# A nanobody against a glycosyltransferase: review of the interface

The starting design is a 125-residue nanobody that lays its CDR3 along an exposed strand of the target, a glycosyltransferase (possibly one domain of it).

Target sequence: MKVSIVVPCFNEEKTVPLFFDEVEKFKGAHEFEYLFIDDGSKDGTLAAIKKLAAAYPYVRFVSFSRNFGKEAALYAGLQASTGDLVTVMDVDLQDPPELLPEMINR

Starting design: QVQLVESGGGLVQAGGSLRLACIASGRTNIIQAIAWFRQAPGKEREFVAAISWISDSTYYGESVKGRFTISRDNAKNTVYLQMNRLKPEDTAVYFCAANVYLSSDYGSEDYYLFWGQGTQVTVSS

A model of the two together, with the target as the first chain:
């Protein structure tokens, strides 16, 4: 089963790699597709995303030329996603990643 | 990406029952929860009920708890709201809405990205 995880990001350069490392623990036997949406960040967020995408072929991204807001980022990520299941997670892990196995097993 | 169409609204006498349906179409694999909200003229939109795809849990606003039941039929991508013992204060436009977040406060409209156009429910005394 392929799971798409849409992650809107704005000025989250330190959080992006932490998010990836934590969520990867819940991958199990499933295929993950990460869709990071850089909403016109001014820090190293896009660079952090690009580093992950270079290392992991299942990490994809969209980058806006300026901040358009979280809703626009969500629409873009949802439209680009190709998974059998799709969900949105905030990059700061306010959504506990432990819920991913529960969603997948439904 | 997700389209939601409500049906089942109408005029009903106080004490009566009505069943609303919310039919989801388009890219329904992104849905994590469906909720009903309602809005009476001149009032803010009010949470009515929600059902989670993750836990199958149901949630109700205090004013409808014990009278309304939310359920779903996954084969038809349809969520139902059974409304019993209707009161004039239940008169409102009822909207269904879809949540795409892995976890959310199901009663907060800020978590619902996709909305139907609404169906009118009128309860006469």
């Amino acid at each position: 089963m392929k799971v798409s995880i849409v992650v809107p990001c704005f000025n989250e350069e330190k959080t992006v790699p932490l998010f990836f490392d934590e969520v990867e623990k819940f991958k199990g036997a499933h295929e993950f597709e990460y869709l990071f949406i850089d909403d016109g960040s001014k820090d190293g967020t896009l660079a952090a995303i690009k580093k992950l995408a270079a290392a992991y072929p299942y990490v994809r991204f969209v980058s806006f030329s300026r901040n358009f807001g979280k809703e626009a980022a969500l629409y873009a990520g949802l439209q680009a996603s190709t998974g059998d299941l799709v969900t949105v997670m905030d990059v700061d892990l306010q959504d506990p990643p432990e819920l991913l196995p529960e969603m997948i097993n439904r | 990406q997700v389209q939601l169409v409500e049906s089942g609204g109408g005029l009903v006498q106080a004490g009566g029952s009505l069943r609303l349906a919310c039919i989801a179409s388009g890219r329904t694999n992104i849905i994590q929860a469906i909720a009903w909200f309602r809005q009476a003229p001149g009032k803010e939109r009010e949470f009515v009920a929600a059902i989670s795809w993750i836990s199958d849990s149901t949630y109700y606003g205090e004013s409808v708890k014990g009278r309304f039941t939310i359920s779903r039929d996954n084969a038809k991508n349809t969520v139902y709201l059974q409304m019993n013992r209707l009161k004039p204060e239940d008169t409102a436009v009822y909207f269904c809405a879809a949540n795409v977040y892995l976890s959310s406060d199901y009663g907060s409209e800020d978590y619902y990205l996709f909305w139907g156009q609404g169906t009118q429910v009128t309860v006469s005394s």

Numbering runs sequentially along each chain, not by an antibody scheme. The binder's Val100 and Leu102 pair backbone to backbone with Val88 of that strand. Binder Leu113 and Phe114 rest on the target helix bearing Tyr75, CDR1 runs past target residues Leu78 to Val86, and CDR2 meets the target's terminal Arg106.

All structures and binding changes here are computed, with nothing measured in the lab. Each candidate is compared with its parent, the best design up to that point.

## Around the target's charged residues

The first candidate has tyrosine in place of Asp56, which forms a salt bridge with the target's Arg106, and isoleucine in place of Ser103, which grazes the target's Asp95 and Leu99. With both in place, the binder is predicted to match the parent, which is retained. Tyr56 packs against Arg106 and Ile103 against Asp95, so new packing may offset the lost bridge.

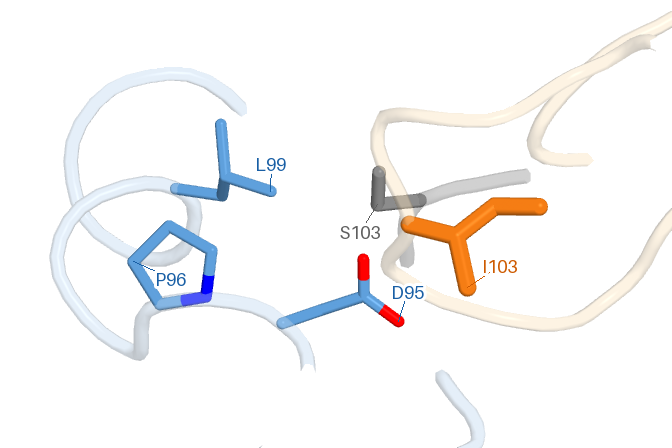
Isoleucine in place of Ser103 near Asp95, Pro96 and Leu99, with the old side chain gray, the new one orange and target residues blue. The close-ups each come from a single predicted structure, whose polar contacts are dashed; the text goes by what most predictions agree on, which may be fewer bonds.

Next comes lysine in place of Tyr111, a CDR3 residue with no stable hold on the target. This variant is predicted to be a far stronger binder and becomes the parent. Lys111 forms salt bridges with the target's Asp90 and Asp95. Its long, positively charged side chain probably exploits an acidic patch that tyrosine leaves unused.

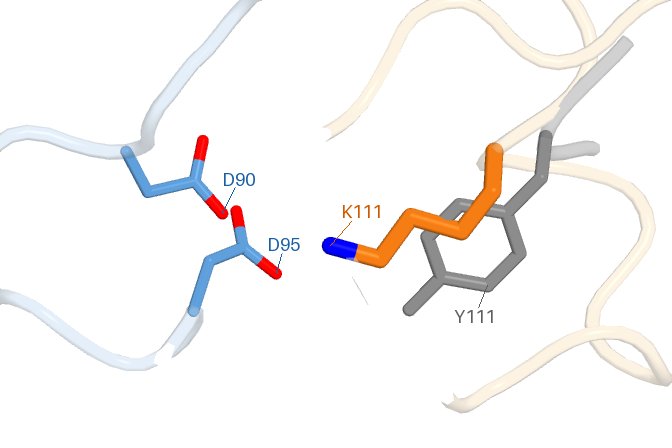
Lysine in place of Tyr111, with target Asp90 and Asp95.

## The Tyr75 helix and the neighboring strand

Binder Leu113 lies against the target's Glu71, Leu74 and Tyr75. When serine takes its place, binding is expected to weaken, and leucine stays. Ser113 keeps only a hydrogen bond from its backbone to Tyr75. A small polar side chain apparently cannot cover this largely nonpolar helix face.

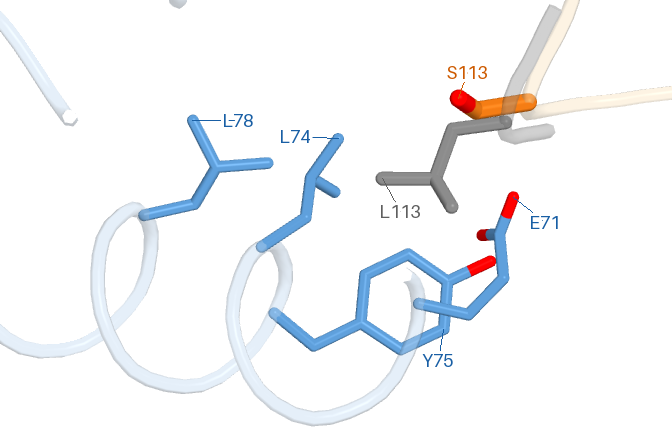
Serine in place of Leu113, with target Glu71, Leu74, Tyr75 and Leu78.

Another candidate combines histidine in place of Gln32, which hydrogen-bonds to the backbone of target Val86, with serine in place of Asn99, which has no lasting contact. Predicted binding improves, and both mutations pass into the parent. His32 keeps the bond and adds packing on the target's Thr87 and Met103, while Ser99 stays out of contact. The ring is a plausible cause, but neither mutation is tested alone.

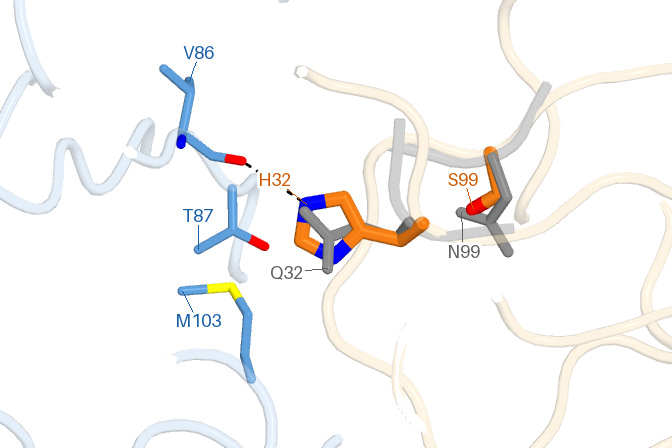
Histidine in place of Gln32 and serine in place of Asn99, with target Val86, Thr87 and Met103.

As for glycine in place of Phe114, which packs on the target's Tyr75, modelled binding suffers and the parent stands. Gly114 makes no persistent contact. Removing the side chain altogether may both uncover the helix and loosen the end of CDR3.

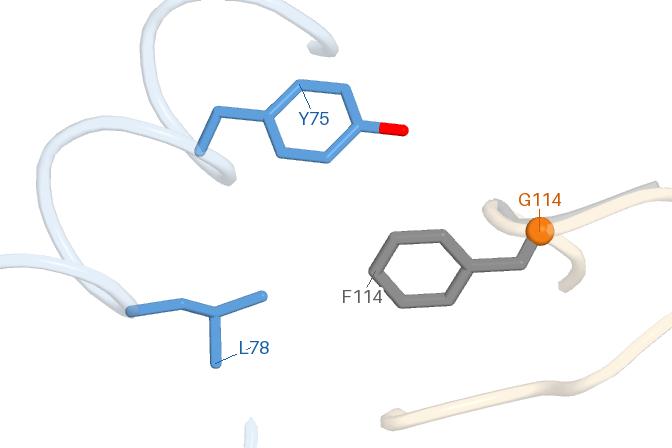
Glycine in place of Phe114, with target Tyr75 and Leu78.

Phenylalanine in place of Leu113, together with leucine in place of Phe114, swaps the residues covering the target's Glu71, Leu74 and Tyr75. The prediction is a probable impairment, and the swap is dropped. Phe113 touches Glu71 and Leu78 but misses Leu74 and Tyr75, and Leu114 loses contact. Since the composition is unchanged, shape seems to matter here as well as hydrophobicity.

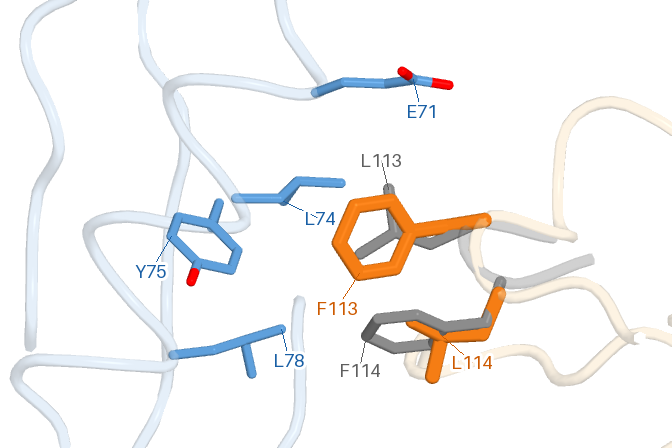
Phenylalanine in place of Leu113 and leucine in place of Phe114, with target Glu71, Leu74, Tyr75 and Leu78.

## CDR1 and its neighbors

Glutamine in place of Ile30, which packs on the target's Leu78 and Val86, comes with glycine in place of Ser55, which brushes the target's Glu102. With this pair, the binder is predicted to outperform the parent and replaces it. Both positions keep their partners, while binder Arg27 gains a hydrogen bond to the target backbone at Ser81, and Asn29 does so at Gly83 and Asp84. CDR1 may be seating better, though the credit cannot be divided between the mutations.

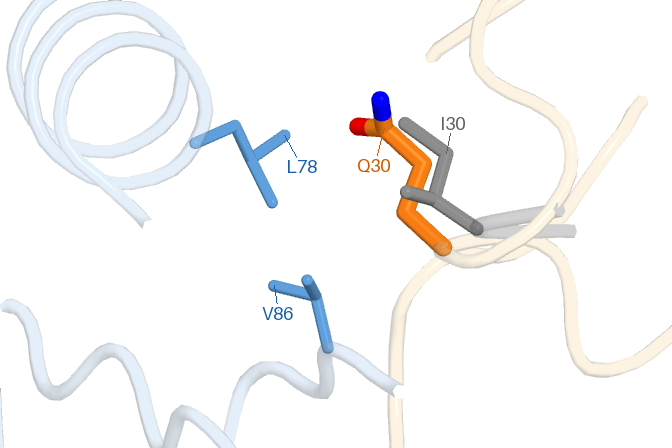
Glutamine in place of Ile30, with target Leu78 and Val86.

The next candidate has valine in place of Gln30, still lying on the target's Leu78 and Val86, and threonine in place of Ser103, which now hydrogen-bonds to the target's Asp95. It is a weaker binder in the prediction and is set aside. Both new residues keep those contacts, but binder Asn29 loses its bonds to Gly83 and Val86. Valine branches next to the backbone, as the earlier isoleucine does, and may seat CDR1 less well, although threonine could also be responsible.

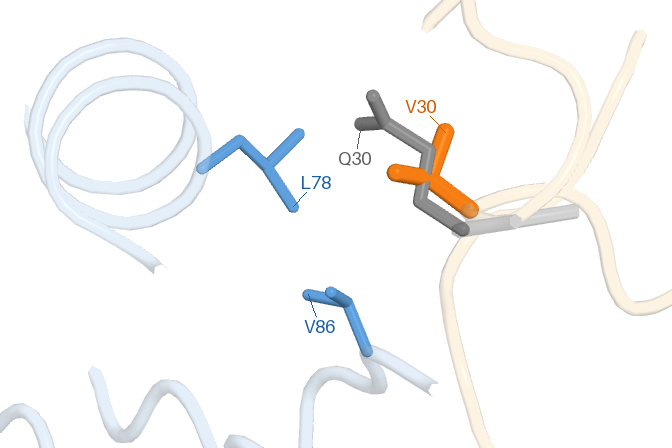
Valine in place of Gln30, with target Leu78 and Val86.

Binder Asn29 bonds to the target backbone at Gly83, Asp84 and Val86, and Ile54 packs on the target's Glu102 and Met103. When histidine replaces Asn29 and leucine replaces Ile54, binding should weaken, so neither is kept. Leu54 holds its contacts and adds Arg106, but His29 only skims Val86, and binder Arg27 lets go of Ser81. The broken CDR1 network is the likelier cause.

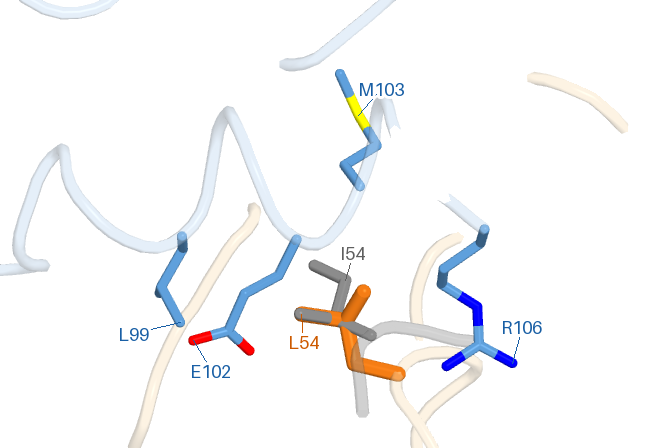
Leucine in place of Ile54, with target Leu99, Glu102, Met103 and Arg106.

## The nonpolar contacts of CDR3

Under isoleucine in place of Phe114, the binder's ring against target Tyr75, predicted binding is preserved and the parent remains. Ile114 hardly reaches Tyr75, which suggests that close packing there is dispensable and that glycine's cost lies partly in loop flexibility.

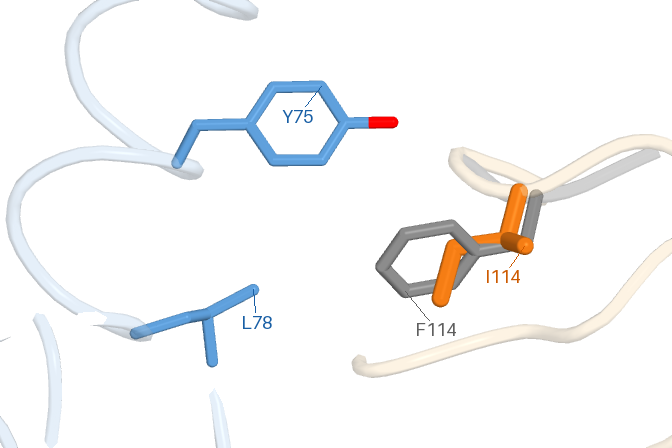
Isoleucine in place of Phe114, with target Tyr75 and Leu78.

Binder Leu102 sits among the target's Thr87, Met89, Leu99, Leu100 and Met103, and its backbone bonds to Thr87 and Val88. With tryptophan in its place, computed binding suffers, and the mutation is discarded. Trp102 reaches toward the target's Glu102 and Arg106, giving up Met89, Leu100 and the Val88 pairing, while binder His32 and Val100 lose their bonds to Thr87. The ring seems too large for the pocket and unsettles its neighbors.

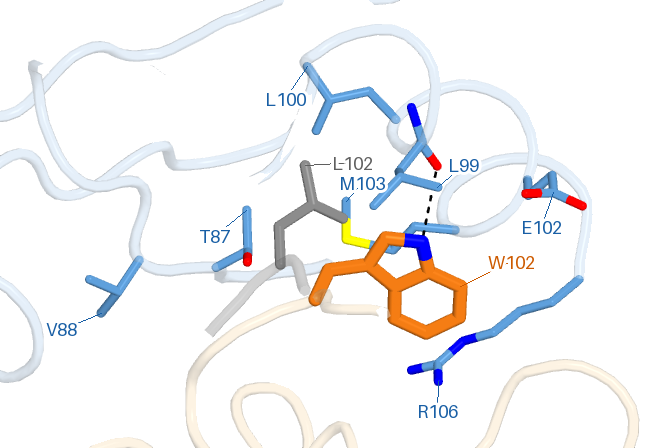
Tryptophan in place of Leu102, with target Thr87, Val88, Leu99, Leu100, Glu102, Met103 and Arg106.

## Along the strand and at the margins

Leucine in place of Thr28, a CDR1 residue only faintly touching the target's Arg106, is predicted to be a wash and is not adopted. Leu28 is just as peripheral, so its added nonpolar surface presumably has little to cover.

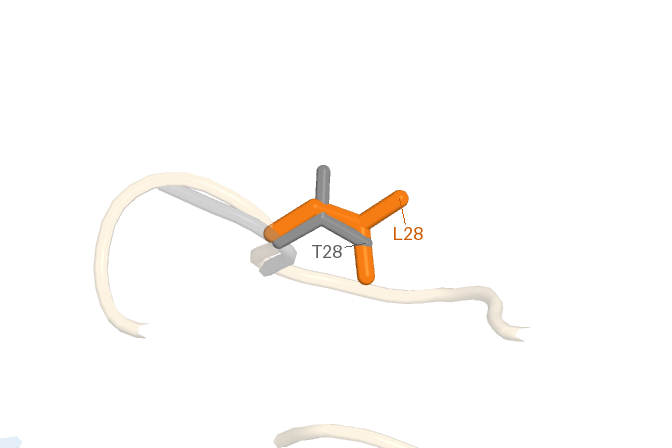
Leucine in place of Thr28, with no target residue close enough to draw.

Asp105 in CDR3 has no regular partner on the target. With serine in its place, the binder is expected to match the parent, which carries on unchanged. Ser105 also makes no steady contact, and the negative charge appears unimportant at this distance.

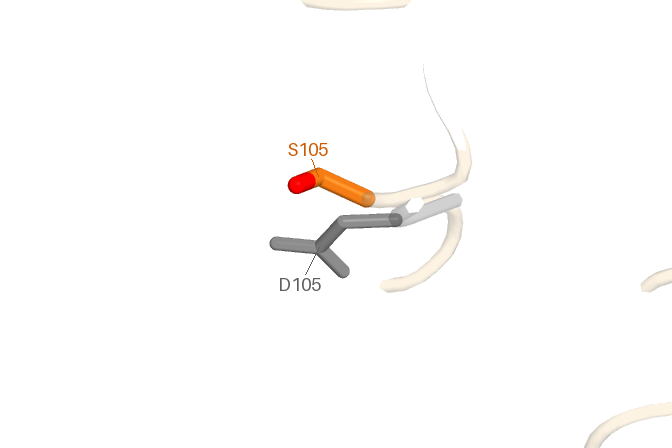
Serine in place of Asp105, with no target residue close enough to draw.

Binder His32 now hydrogen-bonds to the target's Val86 backbone, Thr87 and Arg106, and packs on Thr87 and Met103. The variant with tyrosine in its place is predicted to be a far weaker binder, and histidine stays. Tyr32 keeps the packing and the Val86 bond but loses the bonds to Thr87 and Arg106, while binder Arg27 and Asn29 shed bonds to the target backbone. The larger ring probably pushes CDR1 out of position.

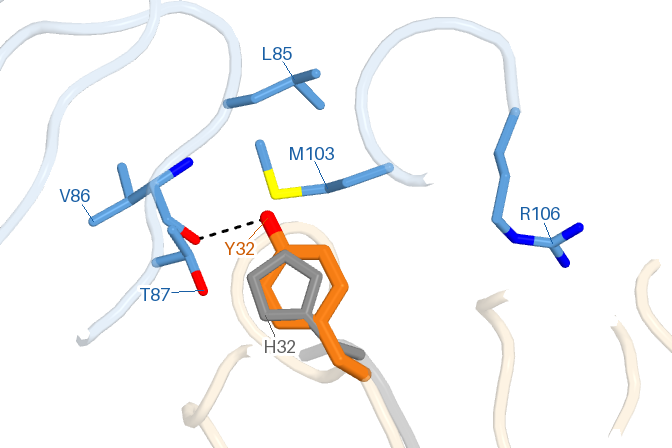
Tyrosine in place of His32, with target Leu85, Val86, Thr87, Met103 and Arg106.

When methionine is put in place of Ile34, which makes no sustained target contact, binding should persist unchanged, and the parent is kept. Met34 stays off the interface too. This position usually faces a nanobody's core, where either hydrophobic residue may serve.

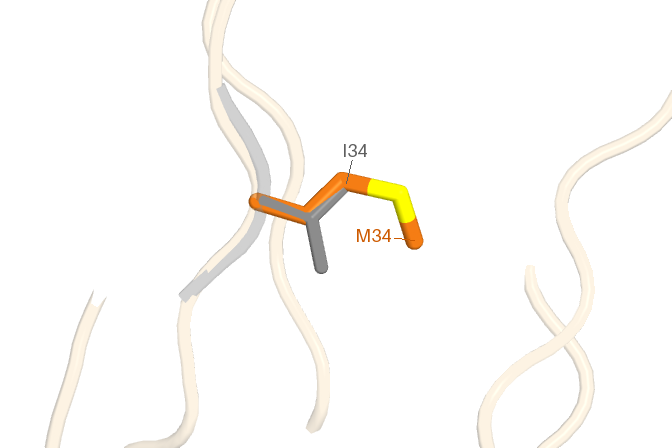
Methionine in place of Ile34, with no target residue close enough to draw.

Under isoleucine in place of Leu102, the binder residue filling the pocket between the target's strand and Met103, modelled binding is preserved. The parent keeps leucine. Ile102 still packs on the target's Leu99, Leu100 and Met103, though it loses the Thr87 and Met89 packing and the Val88 pairing. An aliphatic side chain of the same size seems sufficient.

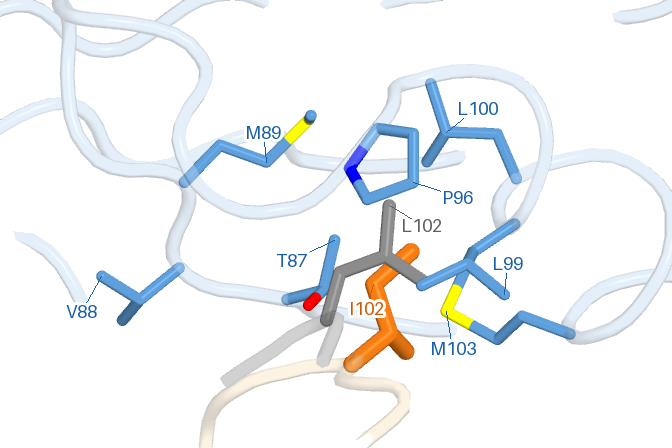
Isoleucine in place of Leu102, with target Thr87, Val88, Met89, Leu99, Leu100 and Met103.

Turning to tyrosine in place of Asn29, the binder's link to the target backbone at Gly83, Asp84 and Val86, predicted binding suffers and asparagine stays. Tyr29 makes only glancing contact with Asp84, Val86 and Arg106. As with histidine, a ring seems unable to reproduce the close hydrogen bonding of a short amide.

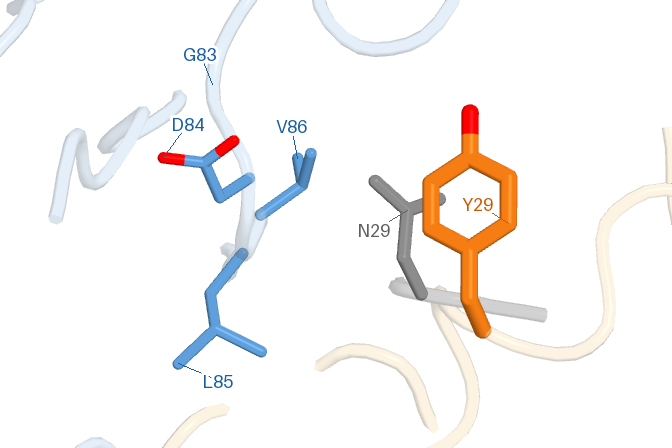
Tyrosine in place of Asn29, with target Gly83, Asp84, Leu85 and Val86.

Tyrosine in place of Phe114, which rests on the target's Tyr75, is a probable wash by prediction and is not carried forward. Tyr114 packs on the same residue, and its hydroxyl finds no evident partner.

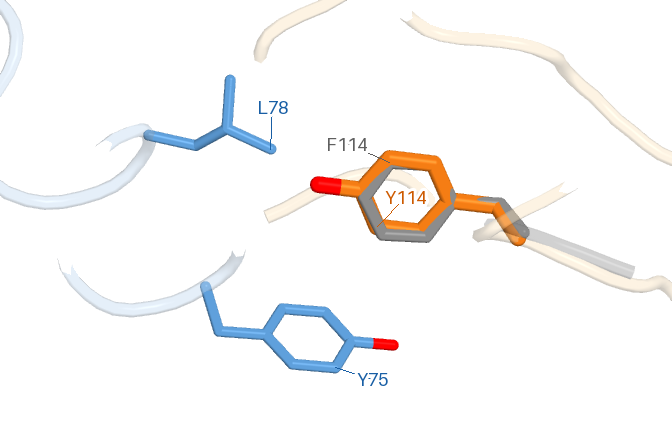
Tyrosine in place of Phe114, with target Tyr75 and Leu78.

## The resulting interface

The best design has glutamine in place of Ile30, histidine in place of Gln32, glycine in place of Ser55, serine in place of Asn99 and lysine in place of Tyr111. It is predicted to bind far better than the start, with a confidently modelled interface.

Final design: QVQLVESGGGLVQAGGSLRLACIASGRTNQIHAIAWFRQAPGKEREFVAAISWIGDSTYYGESVKGRFTISRDNAKNTVYLQMNRLKPEDTAVYFCAASVYLSSDYGSEDKYLFWGQGTQVTVSS

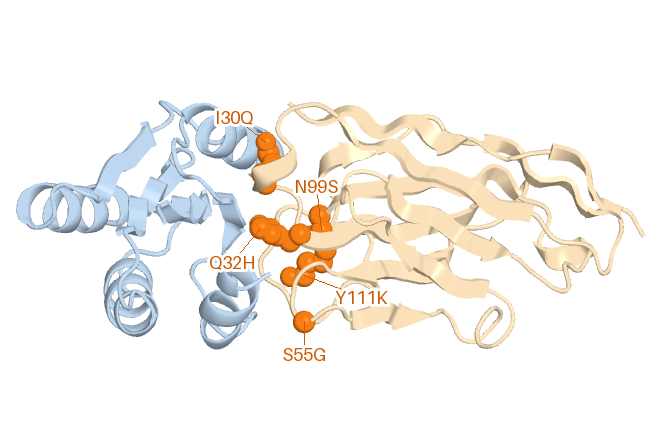
The whole final complex, with the target pale blue, the binder pale orange and side chains that differ from the start as orange spheres.

The predictions favor a binder that pairs with the target's Val86 to Val88 strand and fills the surfaces on either side. That means leucine or isoleucine at binder position 102, against Leu99, Leu100 and Met103, and leucine at 113, on the Tyr75 helix. Val100 and Tyr101 also pack along the strand but are never varied. Lysine at 111, facing the target's acidic Asp90 and Asp95, gives the clearest single gain, although only the Asp95 bridge persists in the final model.

In CDR1, the models favor compact hydrogen-bonding residues, asparagine at 29 and histidine at 32, alongside Arg27 and Gln30. Positions 28, 34 and 105 tolerate the substitutions tried, and 114 accepts phenylalanine, tyrosine or isoleucine. The predictions argue against rings at 29, tyrosine at 32, tryptophan at 102, serine at 113, glycine at 114, and swapping the residues at 113 and 114.